The binder covered a patch of β-strands and neighbouring loops, where exposed aromatic rings and a lysine lay among acidic side chains. This surface belonged to an immunity 53 family protein from Paenibacillus, and the binder was a 126-residue nanobody. All structures and binding outcomes here came from prediction, and none was measured.

Target sequence: MLSLQNNVSKKEVDTLDTLKWLQTWYEQNCNGDWEHSNGVKIETVDNPGWYVEINLVETKLEYKCFDLKEIEKDEQNWYYCKVEDGVFHGAGGAGNLEEILICFKQWATEE

Starting nanobody: QVQLVESGGGLVQAGGSLRLSCAASGRTLSRYFIGWFRQAQGKEREFVATINWSSGTTYYTNSVKGRFTISRDDATNTVYLQMNSLKPEDTAIYYCAAAHTAIESLFGKVDAYDYWGQGTQVTVSS

The predicted pose of the binder on its target:
């Protein structure tokens, strides 16, 4: 039963699930070598907003097709995700880091 | 989300000038580079010039520096390429293109540009 989590909304559970998933994904790709040249970058940009870069080279995702995702709800609520040359690129408004990470997880875990 | 329509191509003698126009429409142009690529017959599409819409920062390929100027007009959502001192080697189809500024380090790479116009022919006679 989910007694400790009874008051947690579905969105909050999905968000925690995504962060844990990303940690596991990263850990699963660490092999003593890959992580020295590759990894996950999450940084703020002066626009203001977020930039996410995830290197996919030598992972199971390296050649997986990605359909461009570009969502604009308004000037402050937007995100953009693209895979190019073995790198996942995400960008979004100051409040949109979650959407970028969910986009990566959903793509990575699709069939 | 960005639509681009080029105009202003044509035939010009070497040493002459042309101005290309790219009418852009979309919800938030400030998140894009809008620029120009060109493709000569039998060649790959190559970067010419681009402008960051919000900052006004410009970039040029080396062969056009000092001869071409890219600019934008906020009132008409239009990007211009002023081409001076034209040479026969400038002959190509010129494409307007837009790329999200999230991948700013890739501003000169064709694959970074998600939106493209139909192209306008520029022919420079010797």
């Amino acid at each position: 039963m989910l007694s400790l989590q009874n008051n947690v909304s579905k969105k909050e559970v999905d968000t925690l699930d995504t962060l844990k998933w990303l940690q596991t994904w990263y850990e699963q790709n660490c092999n003593g070598d890959w992580e020295h040249s590759n990894g996950v970058k999450i940084e703020t940009v002066d626009n203001p907003g977020w930039y996410v870069e995830i290197n996919l080279v030598e992972t199971k995702l390296e050649y997986k097709c990605f359909d461009l995702k570009e969502i604009e709800k308004d000037e402050q609520n937007w995100y953009y995700c693209k895979v190019e040359d073995g790198v996942f690129h995400g960008a979004g408004g100051a409040g949109n880091l979650e959407e970028i990470l969910i986009c990566f997880k959903q793509w990575a875990t699709e069939e | 989300q960005v639509q681009l329509v080029e105009s202003g191509g044509g035939l010009v003698q070497a040493g002459g000038s042309l101005r290309l126009s790219c009418a852009a429409s979309g919800r938030t142009l400030s998140r894009y580079f809008i620029g120009w690529f060109r493709q000569a017959q039998g060649k790959e599409r190559e970067f010419v010039a681009t402008i960051n819409w919000s900052s006004g920062t410009t970039y040029y390929t080396n062969s056009v520096k000092g001869r071409f100027t890219i600019s934008r007009d906020d009132a008409t959502n239009t990007v211009y390429l002023q081409m001076n001192s034209l040479k026969p080697e400038d002959t190509a189809i010129y494409y307007c293109a837009a790329a999200h500024t999230a991948i700013e380090s890739l501003f000169g790479k064709v694959d970074a540009y998600d939106y493209w116009g139909q192209g306008t022919q520029v022919t420079v006679s010797s």

Residues are numbered sequentially along each chain, not by an antibody scheme. Each step mutated the parent sequence, the best nanobody up to that point.

## Step 1: Positions 27 and 100

Arg27Lys + His100Gln was expected to weaken binding. In the parent, Arg27 of CDR1 grazed target Glu72, while His100 of CDR3 lay against target Trp78 and Tyr80. The variant could not be placed reliably. Removing a ring from this aromatic patch was a plausible cause, although neither mutation was tested alone.

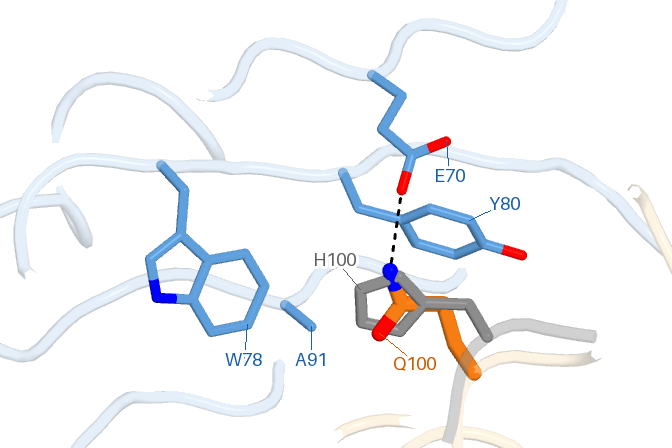
His100Gln, with the old side chain gray, the new one orange, and target Glu70, Trp78, Tyr80 and Ala91 blue. These views use one predicted model apiece and draw its polar contacts as dashes; a bond that most other predictions lack is treated as absent in the text.

## Step 2: Positions 27, 28, 31 and 32

Carrying Arg27Ser + Thr28Val + Arg31Thr + Tyr32Leu, the binder formed a weaker predicted interaction than its parent. Arg31 had made a salt bridge with target Glu72, hydrogen-bonded to the backbone of target Glu75 and rested on target Trp78. Tyr32 had hydrogen-bonded to target Glu70. No dependable pose emerged, perhaps because CDR1 had lost charges and donors suited to these acids.

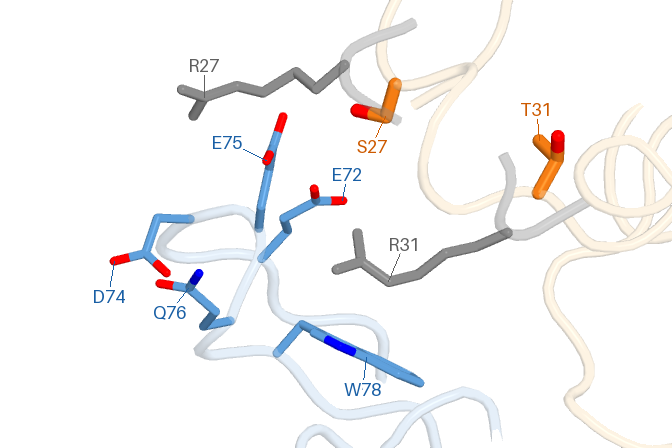
Arg31Thr and Arg27Ser overlaid on the parent's pose, with target Glu72, Asp74, Glu75 and Trp78.

## Step 3: Positions 32 and 52

Tyr32Trp + Asn52Arg probably made a better binder, by prediction, and both mutations were kept. Trp32 laid its broad ring against target Glu70, replacing the tyrosine's hydrogen bond. Position 52, in CDR2, had no steady contact before or after. Elsewhere, target Lys82 gained packing from binder Ile103 and a hydrogen bond to the backbone of binder Ala112. Either mutation could have contributed.

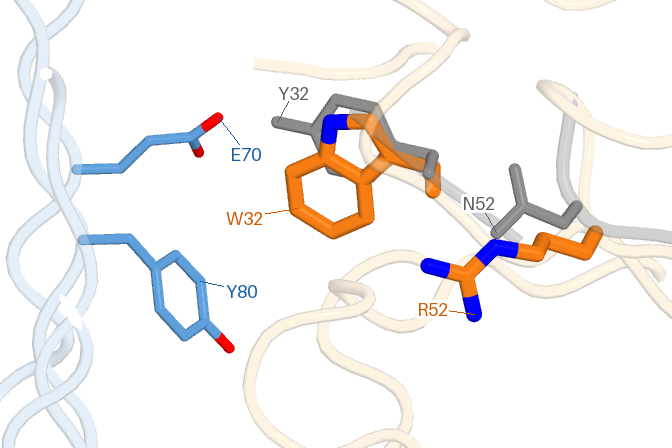
Tyr32Trp + Asn52Arg, with target Glu70 and Tyr80.

## Step 4: Position 27

Variant Arg27Asn was predicted to be affinity-lowering. In this parent, Arg27 touched target Glu72 and hydrogen-bonded to the backbone of target Lys73. The variant's placement was uncertain, and the shorter, neutral amide apparently could not replace arginine in this background.

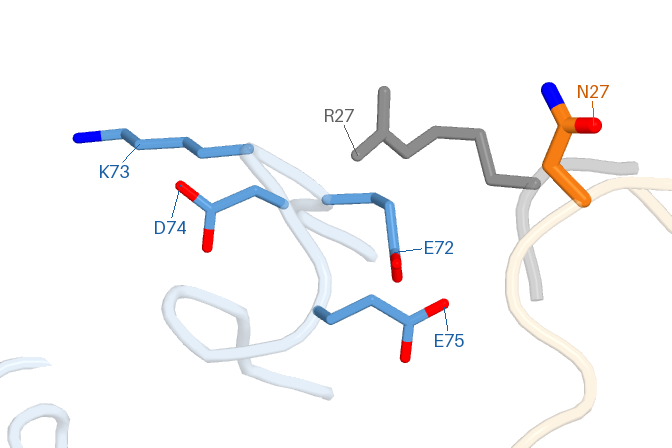
Arg27Asn, with target Glu72, Lys73, Asp74 and Glu75.

## Step 5: Position 103

Ile103Val was expected to improve binding and entered the parent sequence. Isoleucine had contacted target Lys82 and His89. Valine kept only the histidine contact, while the backbone of binder Ala102 gained a hydrogen bond to that same histidine. The smaller side chain may have let CDR3 settle more comfortably.

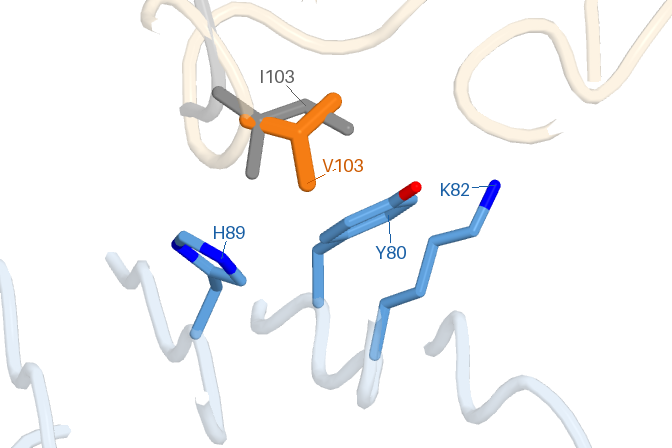
Ile103Val, with target Tyr80, Lys82 and His89.

## Step 6: Position 114

With Asp114Met, the modelled interaction was far weaker than the parent's. This CDR3 aspartate had nestled against target Leu68 and Tyr80, hydrogen-bonded to that tyrosine and formed a salt bridge with target Lys82. Methionine gave no trustworthy pose, presumably because it could supply bulk but neither polar interaction.

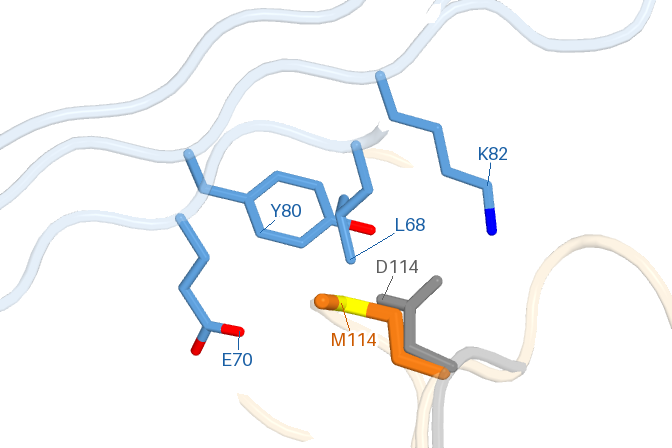
Asp114Met overlaid on the parent's pose, with target Leu68, Glu70, Tyr80 and Lys82.

## Step 7: Positions 31 and 106

Prediction marked Arg31Tyr + Leu106Lys as probably a much worse binder. Arg31 had engaged target Glu72, Glu75 and Trp78, and Leu106 of CDR3 had leaned on target Glu84. No clear binding mode remained. Tyrosine's inability to form the salt bridge may have mattered, but the lysine's share was unknown.

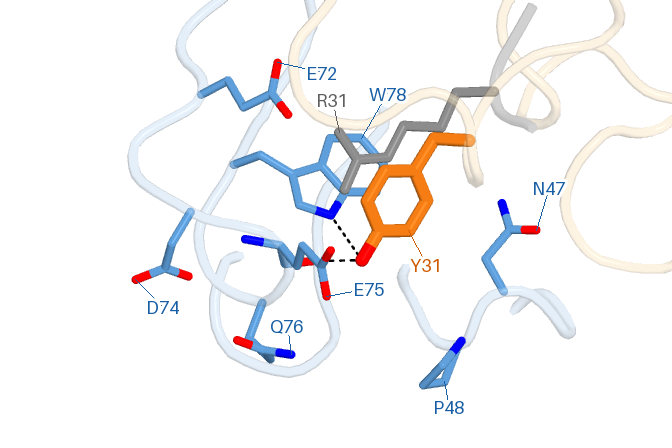
Arg31Tyr, with target residues including Glu72, Glu75 and Trp78.

## Step 8: Positions 27, 57, 105 and 111

Variant Arg27Asn + Thr57Ser + Ser105Lys + Asp111Gly was computed to be affinity-enhancing and became the parent sequence. Asn27 traded hydrogen bonds to the backbone of target Glu72 and Lys73 for one to target Glu70. Ser57 made no steady contact, and Lys105 approached the like charge of target Lys41. Gly111 preserved a backbone hydrogen bond to target Lys82 while removing a negative charge near target Glu84. Binder Arg31, Ala102 and Ala112 lost their backbone-mediated hydrogen bonds.

Relief of repulsion at position 111 was a reasonable explanation, but no variant isolated it. Since Arg27Asn alone had fared worse, the surrounding changes presumably offset or altered its effect.

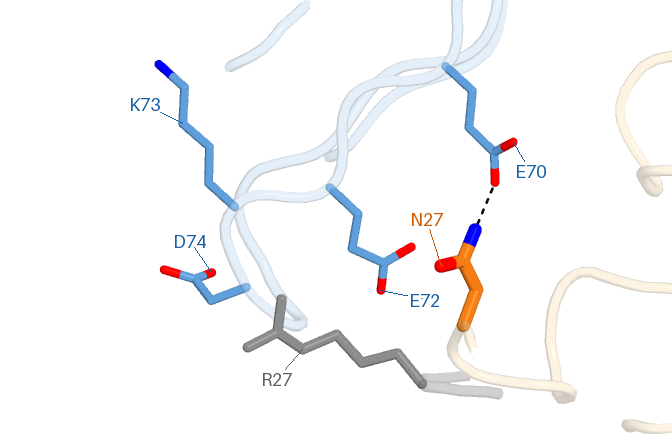
Arg27Asn, with target Glu70, Glu72, Lys73 and Asp74.

## Step 9: Positions 31 and 115

Arg31Glu + Tyr115Gly was expected to weaken binding greatly. Arg31 had paired with target Glu72, and Tyr115 of CDR3 had hydrogen-bonded to target Glu70. The complex could not be modelled with confidence. Setting one acid against another and removing the tyrosine side chain could both have been costly.

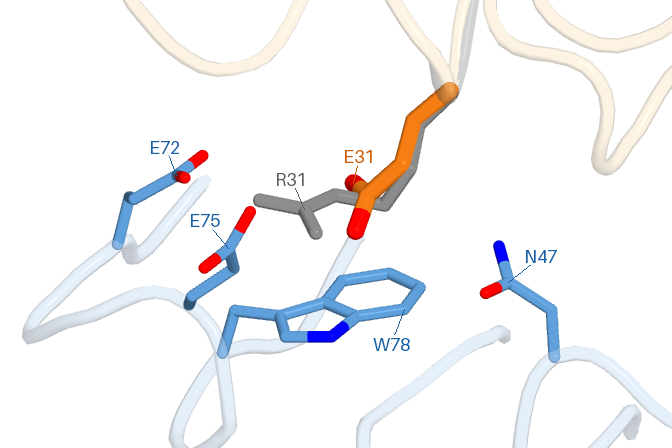
Arg31Glu overlaid on the parent's pose, with target Asn47, Glu72, Glu75 and Trp78.

## Step 10: Positions 28 and 102

Carrying Thr28Arg + Ala102Ser, the binder had a weaker predicted hold than its parent. Arg28 replaced threonine's hydrogen bond to target Glu72 with salt bridges to target Glu72 and Glu75, but binder Asn27 lost its contacts. Ala102 had sat against target Tyr80, which the more polar serine only brushed. These losses may have outweighed the new charge pairs.

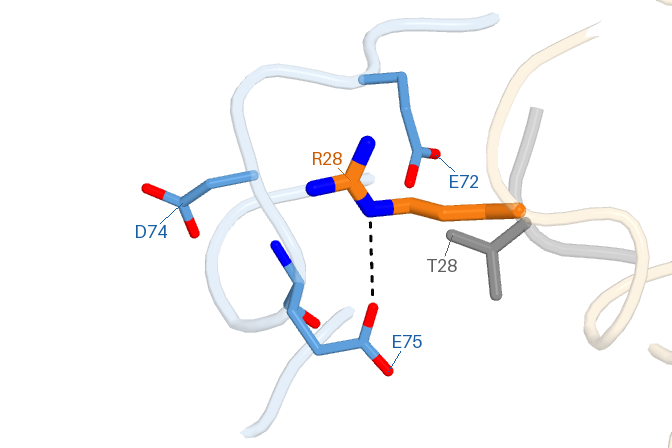
Thr28Arg, with target Glu72, Asp74 and Glu75.

## Step 11: Position 112

Ala112Tyr was, by computation, probably a far worse binder. This CDR3 alanine had scarcely reached target Lys82 and Glu84. Tyrosine packed against both, as well as target Asp85 and His89, and hydrogen-bonded to the aspartate. Although binder Leu106 lost its contact with target Glu84, the contacts did not explain so large a decline.

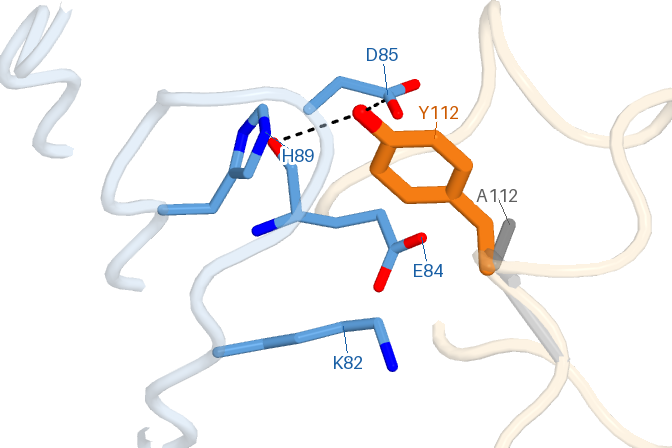
Ala112Tyr, with target Lys82, Glu84, Asp85 and His89.

## Step 12: Positions 31 and 114

Variant Arg31Lys + Asp114Asn was predicted to be strongly affinity-lowering. Both mutations looked conservative, yet no reliable pose survived. Neutral asparagine could not retain the salt bridge to target Lys82, and lysine lacked arginine's flat guanidinium group for engaging target Glu72 and Trp78. Either difference might have been responsible.

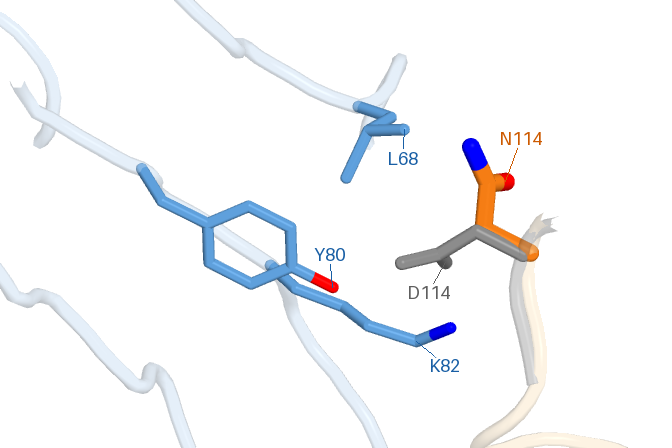
Asp114Asn overlaid on the parent's pose, with target Leu68, Tyr80 and Lys82.

## Step 13: Positions 27, 102, 114 and 115

Asn27Ile + Ala102Trp + Asp114Phe + Tyr115Val was expected to weaken binding severely. The mutations removed the groups through which Asn27 and Tyr115 bonded to target Glu70, eliminated the salt bridge to target Lys82 and added bulk where alanine had met target Tyr80. The pose became doubtful, suggesting that hydrophobic surface was a poor substitute for matched polar contacts.

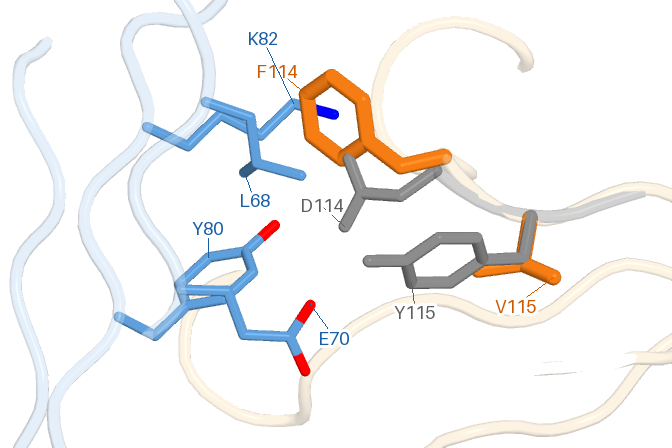
Asp114Phe and Tyr115Val overlaid on the parent's pose, with target Leu68, Glu70, Tyr80 and Lys82.

## Step 14: Position 27

With Asn27Tyr, the predicted interaction roughly matched that of the parent sequence, which was retained. Tyrosine still lay against target Glu72 but lost the hydrogen bond to target Glu70. Binder Arg31 regained its bond to the backbone of target Glu75, possibly in compensation.

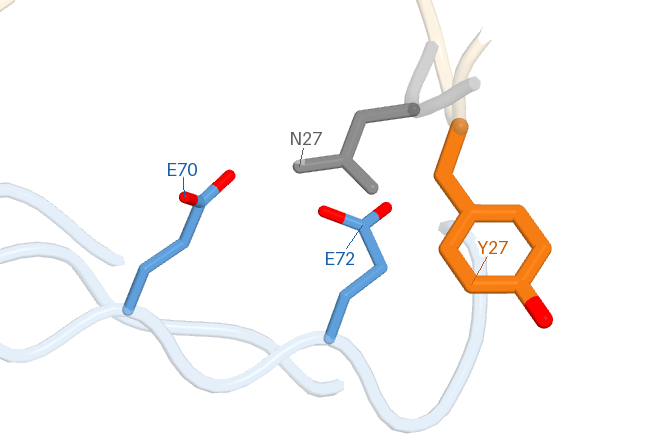
Asn27Tyr, with target Glu70 and Glu72.

## Step 15: Positions 32, 102, 111 and 113

Modelling marked Trp32Phe + Ala102Val + Gly111Ser + Tyr113Lys as probably a much poorer binder. Trp32 had rested on target Glu70, and Ala102 on target Tyr80. The Gly111 backbone had bonded to target Lys82, which binder Tyr113 only skimmed. The variant found no convincing placement. Altered packing or loop shape was a possible cause, but no single mutation could be blamed.

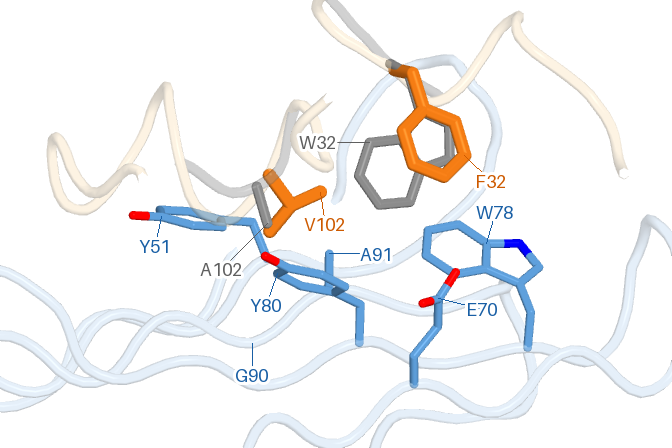
Ala102Val and Trp32Phe overlaid on the parent's pose, with target Tyr51, Glu70, Trp78 and Tyr80.

## Step 16: Position 114

Variant Asp114Gly was computed to be sharply affinity-lowering. Glycine removed the side chain that had engaged target Leu68, Tyr80 and Lys82, and left the pose unresolved. Together with the methionine result, this suggested a need for the carboxylate itself.

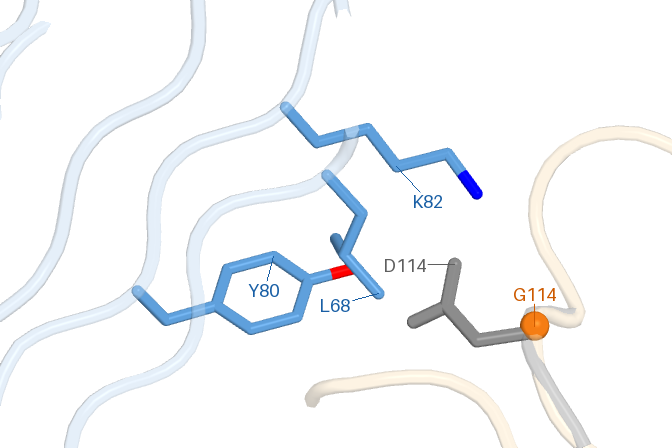
Asp114Gly overlaid on the parent's pose, with target Leu68, Tyr80 and Lys82.

## The resulting design

The best design, reached in step 8, carried Arg27Asn + Tyr32Trp + Asn52Arg + Thr57Ser + Ile103Val + Ser105Lys + Asp111Gly. It was predicted to bind far better than the starting nanobody, and its interface was modelled with moderate confidence.

Final sequence: QVQLVESGGGLVQAGGSLRLSCAASGNTLSRWFIGWFRQAQGKEREFVATIRWSSGSTYYTNSVKGRFTISRDDATNTVYLQMNSLKPEDTAIYYCAAAHTAVEKLFGKVGAYDYWGQGTQVTVSS

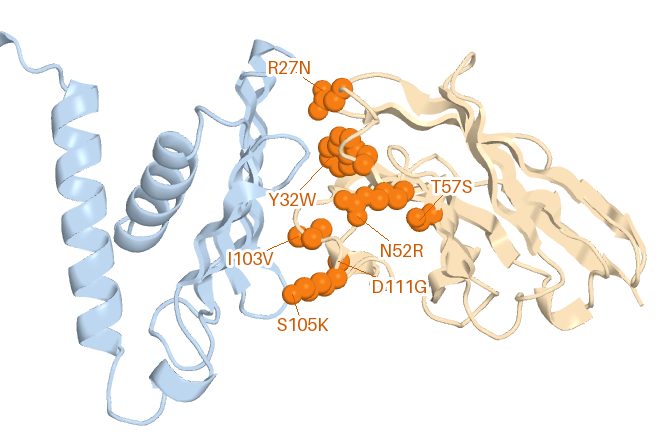
The final complex, with the target pale blue, the binder pale orange and side chains that differ from the start as orange spheres.

The predictions favored a binder that matched this surface's charges locally. The clearest preference was for aspartate at binder position 114, facing target Tyr80 and Lys82. Arginine at 31 suited target Glu72 and Trp78, although it was only ever replaced alongside other mutations. Binder Trp32 and Tyr115 met target Glu70, while binder His100 and a small Ala102 covered the aromatic patch. Valine was preferred to isoleucine at 103, beside target His89, and glycine at 111 kept a backbone bond without placing an acid near target Glu84. Position 27 accepted asparagine or tyrosine in the final background.

The predictions disfavored variants that replaced Asp114 or Arg31, enlarged Ala102 or Ala112, or exchanged several polar contacts for hydrophobic ones. Extra contacts from a larger side chain did not by themselves bring better predicted binding.